Scientist: An aspartate on a target loop sits between positive side chains from both chains of an antibody Fv. The target is the DUF7344 domain-containing protein of Halomicroarcula laminariae.

Target sequence: MTDQAIGYGPLFSVLAHPRRRALVVLLAIAPEGSLDLATAAHVLAVLEDGSGVSTKQVRNVRTSLKRSHQAPLQTADIVEYGTSRLERGPRFGAAVRAIAHAAEKPQTQQ

Starting Fv: VH: QVQLVQSGAEVKKPGSSVKVSCKASGYTDTDGKVNWVRQAPGQGLEWMGRVIPKNGTTDYAEKFKKRVTITADKSTSTAYMELSSLRSEDTAVYYCARRNVGGGYREYWGQGTLVTVSS VL: EIVLTQSPDFQSVTPKEKVTITCSANSAVDMMYWYQQKPDQSPKLWVHGTSKLASGVPSRFSGSGSGTDFTLTINSLEAEDAATYYCHHYSYGSRTFGGGTKVEIK

This is the structural model for those sequences.
């Protein structure tokens, strides 16, 4: 039963993108499971490009969180989107478990 | 303040269709989801489906999937639920609801629309 | 489909006493949501994500649980808490409500 929920294609398809996985991890450690969109964009930009990121780099990540990542994450019920905030969705726990499972058993071993 | 206002009560014959509207007024978060839930008289809550207005995607409960169509019009901040092939057991109050992500876990519900299906 | 079984269906409780409502799922769920509904009113989100109180909910309420077993607790019942409470979950391809628990003042 539990392996079935972890290995399902929709979750793995959505979580194939590294920025989406990083966002899930940020929400996992965020106080109250909630995160300001601007803060998420800043932290993700730092994780991707190092400290000292430009305002333009942060803005680009923020835009992508809405334009590229919202539909997949929201439709899969992993992340709930508001205008300026993100929260854990109903399937957030399944997403965290899928990320943890993939790290334990790398894709190339399949 | 966000308010969801639904269309008025309807009386319908078996076999017909009903379309209930849900208009948001005040501050409106267009990034969320609009859910539809019904409640038969004296009974519990039953989730029917939802739409994400930003991109139009839907998810329907299996029980209703062949009879329900949920849509949204972003330009008027209005969502719609249409239920076809009505039967007497579809008599219920129909609610729309949407969550405002951020601001303390708020969820807004419409006032409900009574749909009565009588032969 | 995940079926939610609430217990009890009905409680009549003396003011200031503790109310415990349980919700059992027939298979594991990640989060549980709770709704309060008073007669002739729309439901209100009461507890989000198992344990987070919705805006305006008094601190005498708490939610807890994991896996298949979840609980809504009222530490000290007030008159305004008389209502029906529903648990609700999201799962893949399915979202359902429990049958409800009606709480009255004795």
């Amino acid at each position: 039963m539990t392996d079935q929920a972890i290995g399902y294609g929709p979750l793995f398809s959505v979580l194939a993108h590294p920025r989406r996985r990083a966002l899930v991890v940020l929400l996992a450690i965020a106080p109250e499971g909630s995160l300001d969109l601007a803060t998420a964009a800043h932290v993700l930009a730092v994780l991707e490009d190092g400290s000292g990121v430009s305002t333009k780099q942060v803005r680009n990540v923020r835009t992508s969180l809405k334009r590229s990542h919202q539909a997949p994450l929201q439709t899969a019920d992993i992340v709930e989107y508001g205008t300026s905030r993100l929260e854990r969705g109903p399937r957030f726990g399944a997403a965290v478990r899928a990320i943890a499972h993939a790290a334990e058993k790398p894709q190339t071993q399949q | 303040q966000v308010q969801l206002v639904q269309s008025g009560a309807e009386v319908k014959k078996p076999g017909s269709s009903v379309k209930v509207s849900c208009k948001a007024s005040g501050y409106t978060d267009t990034d969320g989801k609009v859910n539809w839930v019904r409640q038969a008289p004296g009974q519990g809550l039953e989730w029917m489906g939802r739409v994400i207005p930003k991109n139009g995607t839907t998810d329907y409960a299996e029980k209703f999937k062949k009879r329900v169509t949920i849509t949204a019009d972003k330009s008027t901040s209005t969502a719609y639920m249409e239920l076809s092939s009505l039967r007497s057991e579809d008599t219920a109050v129909y609610y729309c609801a949407r969550r405002n992500v951020g601001g303390g876990y708020r969820e807004y519900w419409g006032q409900g629309t009574l749909v009565t299906v009588s032969s | 489909e995940i079926v939610l079984t609430q217990s009890p269906d009905f409680q009549s409780v003396t003011p200031k006493e503790k109310v415990t409502i349980t919700c059992s799922a027939n298979s594991a769920v990640d989060m549980m949501y709770w709704y309060q509904q008073k007669p002739d009113q729309s439901p209100k989100l009461w507890v989000h994500g198992t344990s987070k109180l919705a805006s305006g909910v008094p601190s005498r309420f708490s939610g807890s649980g994991s896996g298949t077993d979840f609980t809504l607790t009222i530490n000290s019942l007030e008159a305004e808490d008389a209502a029906t409470y529903y648990c609700h979950h999201y799962s893949y391809g399915s979202r359902t409500f429990g049958g409800g628990t009606k709480v009255e003042i004795k």

Colleague: That is Asp77, paired with VH Lys33 and VL Arg95. Numbering runs sequentially along each chain, and residues without VH or VL are the target's. All structures and binding effects here are predicted by computation, not measured.

Scientist: Does VH p.Thr57Ile/p.Arg99Thr disrupt association with the target?

Colleague: Yes, predicted association is disrupted. VH Ile57 rests against Thr75, which the threonine only grazes, and VH position 99 has no stable contact either way. Elsewhere, VH Asp29 and VH Asp31 lose hydrogen bonds to Thr83 and Gln70, perhaps outweighing the added packing.

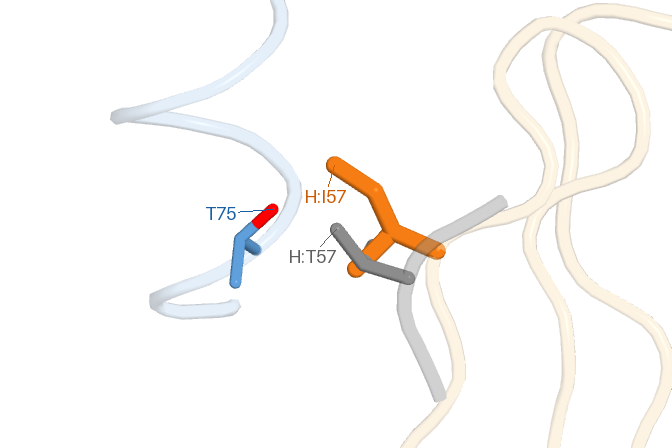
VH p.Thr57Ile beside Thr75, with the old side chain gray, the new one orange and target residues blue. The close-ups each come from a single predicted structure, whose polar contacts are dashed; the description keeps to bonds found in a majority of the models.

Scientist: By your best estimate, does VH p.Asp29Leu with VL p.Asp30Gly/p.Tyr33Asp strengthen, weaken or preserve binding?

Colleague: Weakens it greatly, by this prediction, leaving no reliable pose. Leucine cannot keep VH Asp29's hydrogen bond to Thr83, nor glycine VL Asp30's salt bridge to Arg97. Either loss could matter, as could the new charge near Pro90.

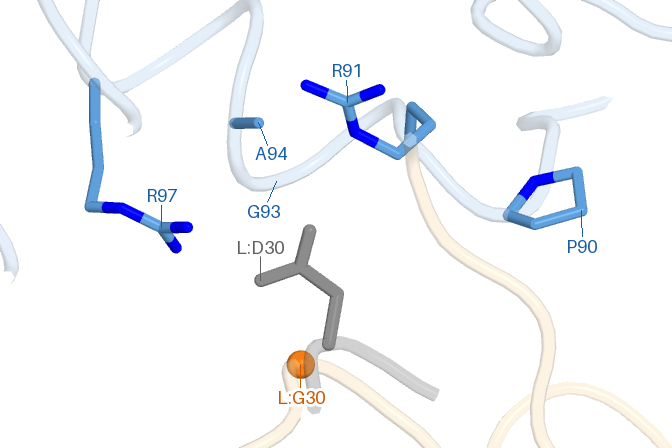
VL p.Asp30Gly, overlaid on the earlier pose near Gly93, Ala94 and Arg97.

Scientist: Does VH p.Ile52Val/p.Val101Leu lose or gain affinity relative to the running best?

Colleague: It loses much of its predicted affinity, and its placement becomes uncertain. VH Ile52 originally lies against Gln74, and VH Val101 against Glu80, Tyr81, Gly82 and Glu87. Both replacements stay hydrophobic, so shape probably matters at one or both sites.

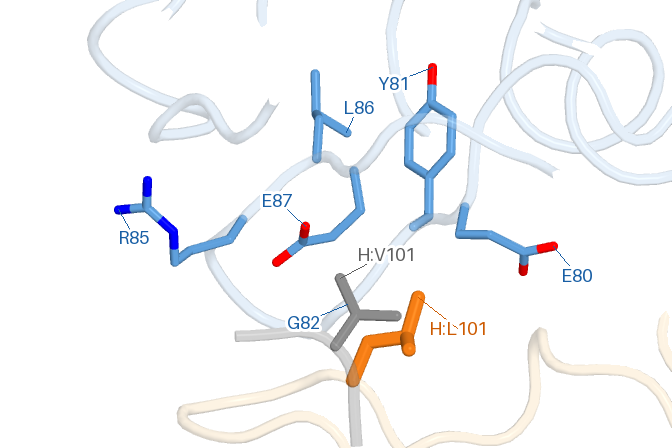
VH p.Val101Leu among Glu80, Tyr81, Gly82 and Glu87.

Scientist: Which direction does binding move with VH p.Tyr27Leu/p.Thr57Val?

Colleague: Downward, in the prediction. Leucine gives up VH Tyr27's hydrogen bond to Thr83, and those from VH Asp29 to Thr83 and VH Asp31 to Gln70 also go. VH Val57 only brushes Thr75, apparently offering little in return.

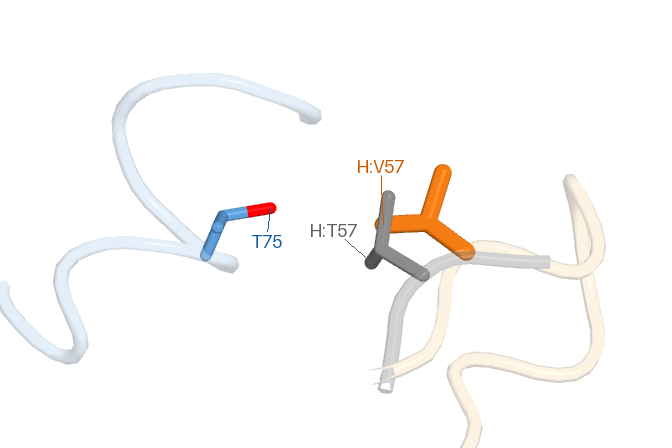
VH p.Thr57Val beside Thr75.

Scientist: Is VH p.Asp29Gly/p.Gly32Gln with VL p.Tyr92His an improvement or a regression?

Colleague: A large predicted regression, with no dependable pose. Beforehand, VH Asp29 bonds to Thr83, VL Tyr92 leans on Arg91, and VH Gly32 skims Gln74 and Tyr81. Glutamine might distort the loop where glycine fits, but this step cannot separate the causes.

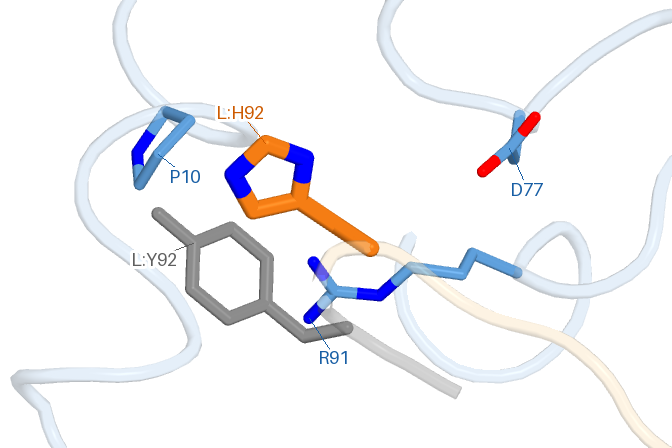
VL p.Tyr92His near Pro10, Asp77 and Arg91.

Scientist: Evaluate VH p.Asp31Thr with VL p.Asp30Arg: better binder, worse binder, or equivalent?

Colleague: A far worse binder, as modelled, with no settled placement. The two aspartates form salt bridges with Lys66 and Arg97, respectively. Threonine removes one charge and arginine reverses the other, plausibly repelling Arg97. The starting design remains the running best.

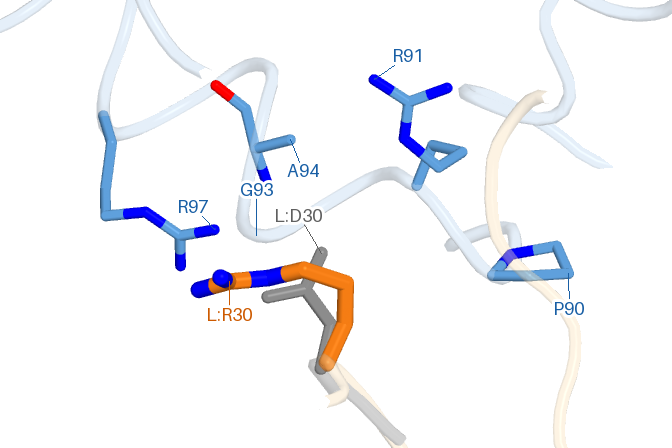
VL p.Asp30Arg, overlaid on the earlier pose near Gly93, Ala94 and Arg97.

Scientist: Does VH p.Asn55Phe with VL p.Tyr90Gly/p.Gly93Arg disrupt association?

Colleague: No, predicted association is promoted, and this becomes the running best. VH Asn55 hardly reaches the target's helix, whereas the phenylalanine covers Gln70 and Ala71. That burial may outweigh the reduced contact between VL position 90 and Pro90 and the lost hydrogen bonds to Thr83. VL Arg93 makes no lasting contact, though no substitution is tested alone.

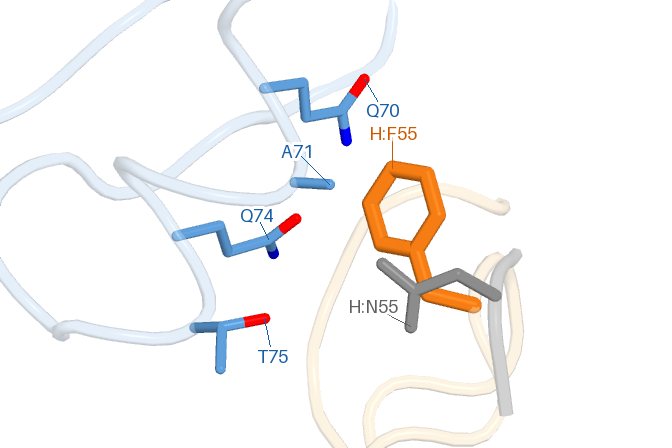
VH p.Asn55Phe beside Gln70, Ala71, Gln74 and Thr75.

Scientist: What is your estimate for VH p.Gly102Trp with VL p.Val29Gln: is binding strengthened, weakened or preserved?

Colleague: Sharply weakened, by the computed estimate. The backbone hydrogen bond from VH Gly102 to Glu87 disappears, and the tryptophan merely grazes Ser84, suggesting that its bulk fits poorly. VL position 29 has no stable contact before or after.

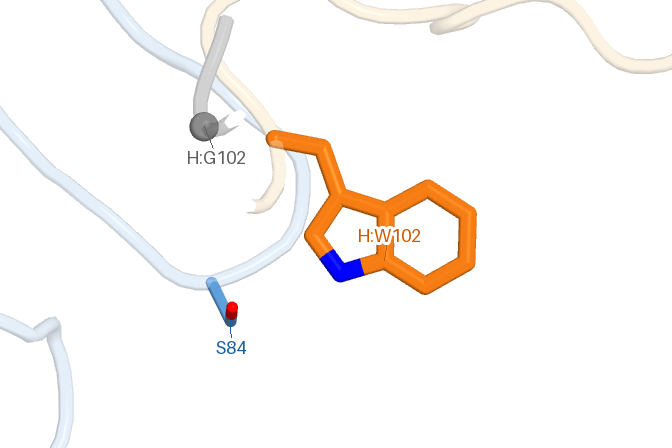
VH p.Gly102Trp near Ser84, with the old binder overlaid on the new pose.

Scientist: Does VH p.Asp31Leu with VL p.His48Lys lose or gain affinity?

Colleague: It loses predicted affinity heavily. VH Asp31 pairs with Lys66, hydrogen-bonds to Gln70 and Gln74, and touches Tyr81 and Gly82. Leucine keeps none of this. That seems likelier to matter than losing the faint contact between Glu87 and VL His48, a framework residue.

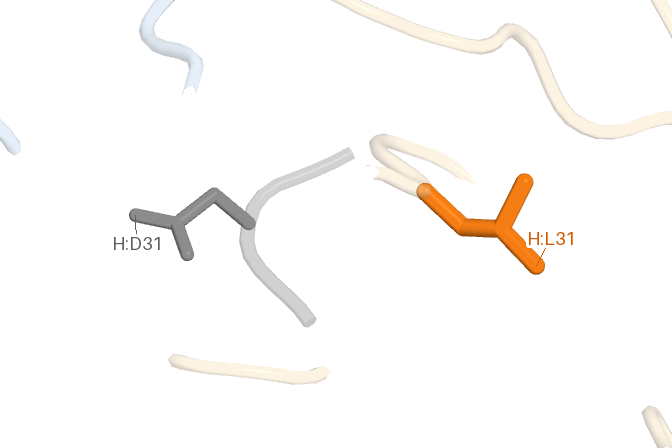
VH p.Asp31Leu, with the old binder overlaid on the new pose and no target residue near enough to draw.

Scientist: Which way does binding move with VH p.Gly102Asp and VL p.Lys52Arg?

Colleague: Upward, as predicted, and both carry forward. VH Asp102 trades the Glu87 bond for hydrogen bonds to the backbone of Thr83, Ser84 and Arg85, plus the Thr83 side chain. A carboxylate suits a loop presenting backbone NH groups. VL Arg52 adds a salt bridge and a backbone hydrogen bond at Glu32, which the lysine only rests against. Either substitution could supply the gain.

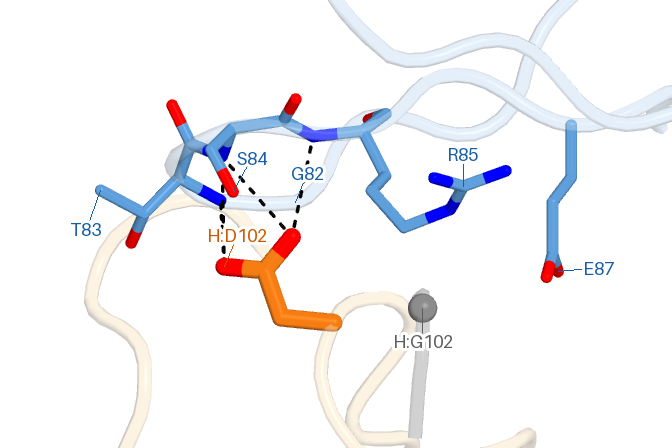
VH p.Gly102Asp beside Gly82, Thr83, Ser84, Arg85 and Glu87.

Scientist: Is VH p.Asp102Glu with VL p.Asp30Ala/p.Arg52Phe an improvement or a regression over the running best?

Colleague: A predicted regression. VH Glu102 still holds the loop's backbone, so the cost may lie in VL. There, alanine drops the bonds to Ala94 and Arg97, and phenylalanine touches Glu32 without pairing with its charge.

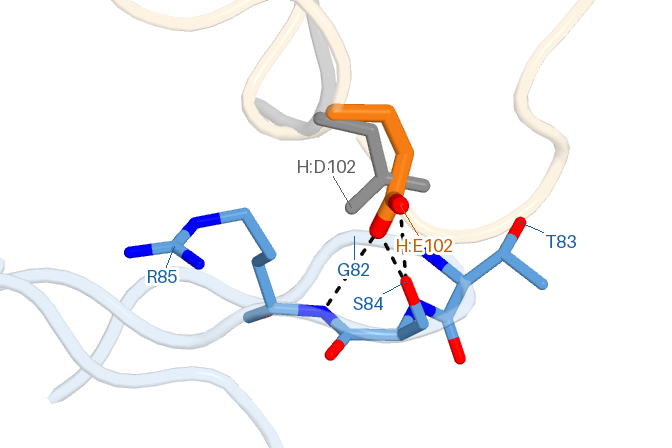
VH p.Asp102Glu beside Gly82, Thr83, Ser84 and Arg85.

Scientist: Evaluate VH p.Asp102Leu/p.Tyr105Gly with VL p.Asp30Phe: better, worse or equivalent?

Colleague: A far worse binder in the prediction, without a trustworthy pose. Hydrophobic side chains replace the carboxylates holding the Thr83 loop and Arg97, while glycine removes the ring lying against Glu87. The losses probably compound.

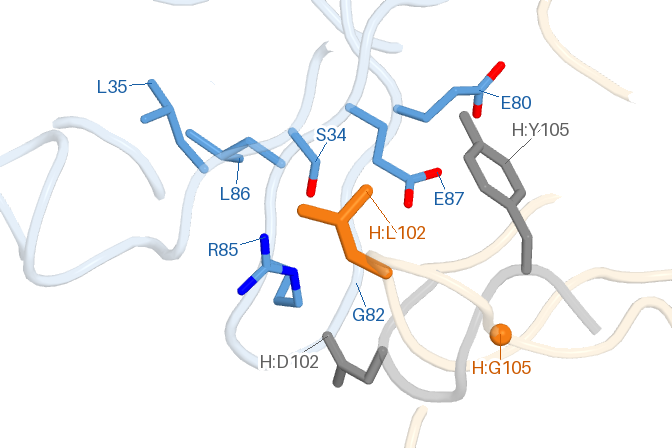
VH p.Asp102Leu/p.Tyr105Gly, overlaid on the earlier pose near Glu80, Gly82, Arg85 and Glu87.

Scientist: Does VH p.Gly32Gln/p.Lys54Gln with VL p.Ser27Asn disrupt association?

Colleague: Yes, modelled association is severely disrupted. VH Gln54 keeps the Gln70 hydrogen bond and removes a positive charge near Lys66, but VH Asp31 loses its bonds to Lys66 and Gln74. Replacing neighbouring VH Gly32 may be responsible, since both variants with glutamine there fare badly. VL position 27 has no stable contact either way.

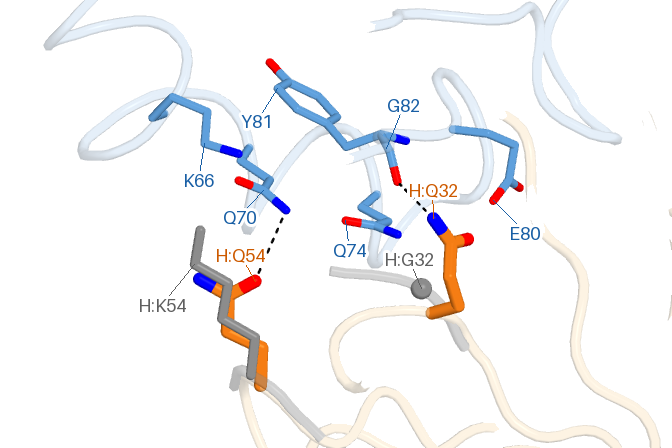
VH p.Gly32Gln/p.Lys54Gln near Lys66, Gln70, Gln74 and Tyr81.

Scientist: Would you estimate that VH p.Tyr105Leu with VL p.Tyr92Arg strengthens, weakens or preserves binding?

Colleague: Roughly preserves it, by this prediction, so the running best stands. VH Leu105 gives up most of the contact with Glu87, while VL Arg92 exchanges packing against Arg91 for a hydrogen bond to the Thr75 backbone. Gain and loss may cancel.

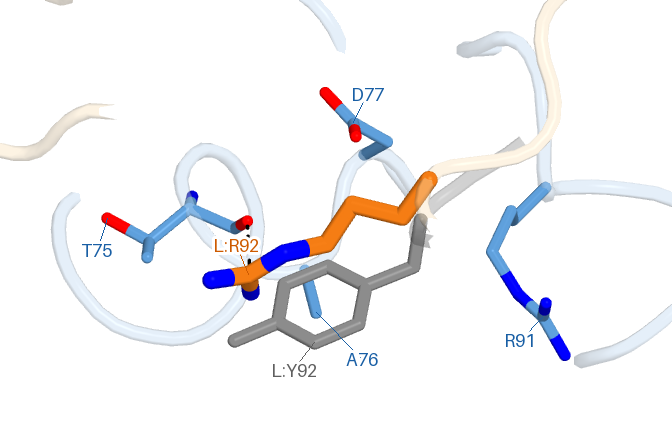
VL p.Tyr92Arg near Thr75, Ala76, Asp77 and Arg91.

Scientist: Does VH p.Lys33Asp with VL p.Gly90Thr lose or gain affinity?

Colleague: It gains predicted affinity, and both are kept. VH Asp33 surrenders the lysine's salt bridges to Asp77 and Glu80 and puts a like charge near Asp77, although it hydrogen-bonds to Gln74. VL Thr90 fits against Asp77 and Pro90, where glycine offers little. Elsewhere, VH Tyr105 bonds to Glu80, and VH Asp59 no longer sits close to Asp77. These changes may compensate, but the contacts do not fully explain the gain.

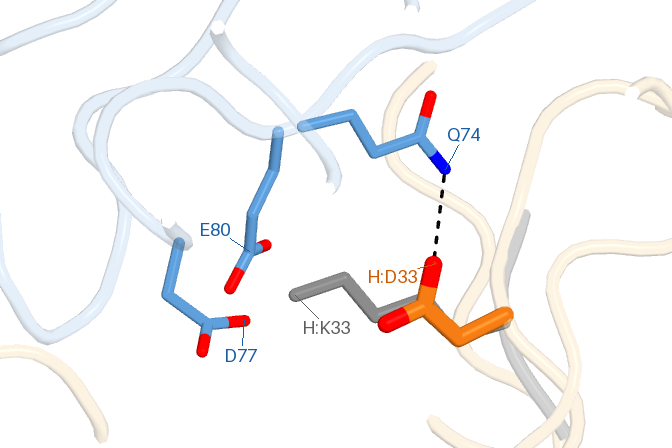
VH p.Lys33Asp beside Gln74, Asp77 and Glu80.

Scientist: Which design is best overall?

Colleague: The one carrying VH p.Lys33Asp/p.Asn55Phe/p.Gly102Asp and VL p.Lys52Arg/p.Tyr90Thr/p.Gly93Arg. It is predicted to bind far better than the start, with a confidently modelled interface.

Its sequence: VH: QVQLVQSGAEVKKPGSSVKVSCKASGYTDTDGDVNWVRQAPGQGLEWMGRVIPKFGTTDYAEKFKKRVTITADKSTSTAYMELSSLRSEDTAVYYCARRNVDGGYREYWGQGTLVTVSS VL: EIVLTQSPDFQSVTPKEKVTITCSANSAVDMMYWYQQKPDQSPKLWVHGTSRLASGVPSRFSGSGSGTDFTLTINSLEAEDAATYYCHHTSYRSRTFGGGTKVEIK

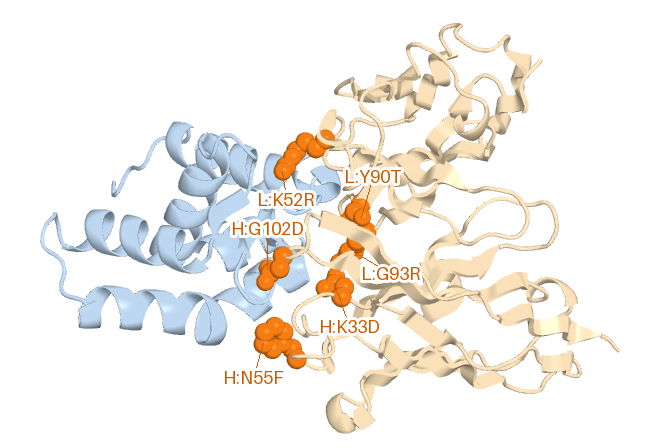
The final complex, with the target pale blue, the binder pale orange and side chains that differ from the start as orange spheres.

Scientist: What does this target want from a binder?

Colleague: The predictions favor aspartates at VH 31 for Lys66, at VL 30 for Arg97, and at VH 102 for the backbone from Thr83 to Arg85. Arginines meet the target's acids: in the final model, VH Arg50 and VL Arg95 pair with Asp77, VH Arg99 with Glu80, and VL Arg52 with Glu87 while touching Glu32. The favored packing comes from VH Ile52 and VH Phe55 along the helix, compact VH Val101 against Glu80 and Tyr81, and VL Thr90 against Pro90.

They disfavor neutralizing or reversing those aspartates, placing glutamine at VH 32, and putting large hydrophobic residues at VH 102. Not every salt bridge is essential, as VH Lys33 shows. Because every step combines substitutions, each preference for a single position remains an inference.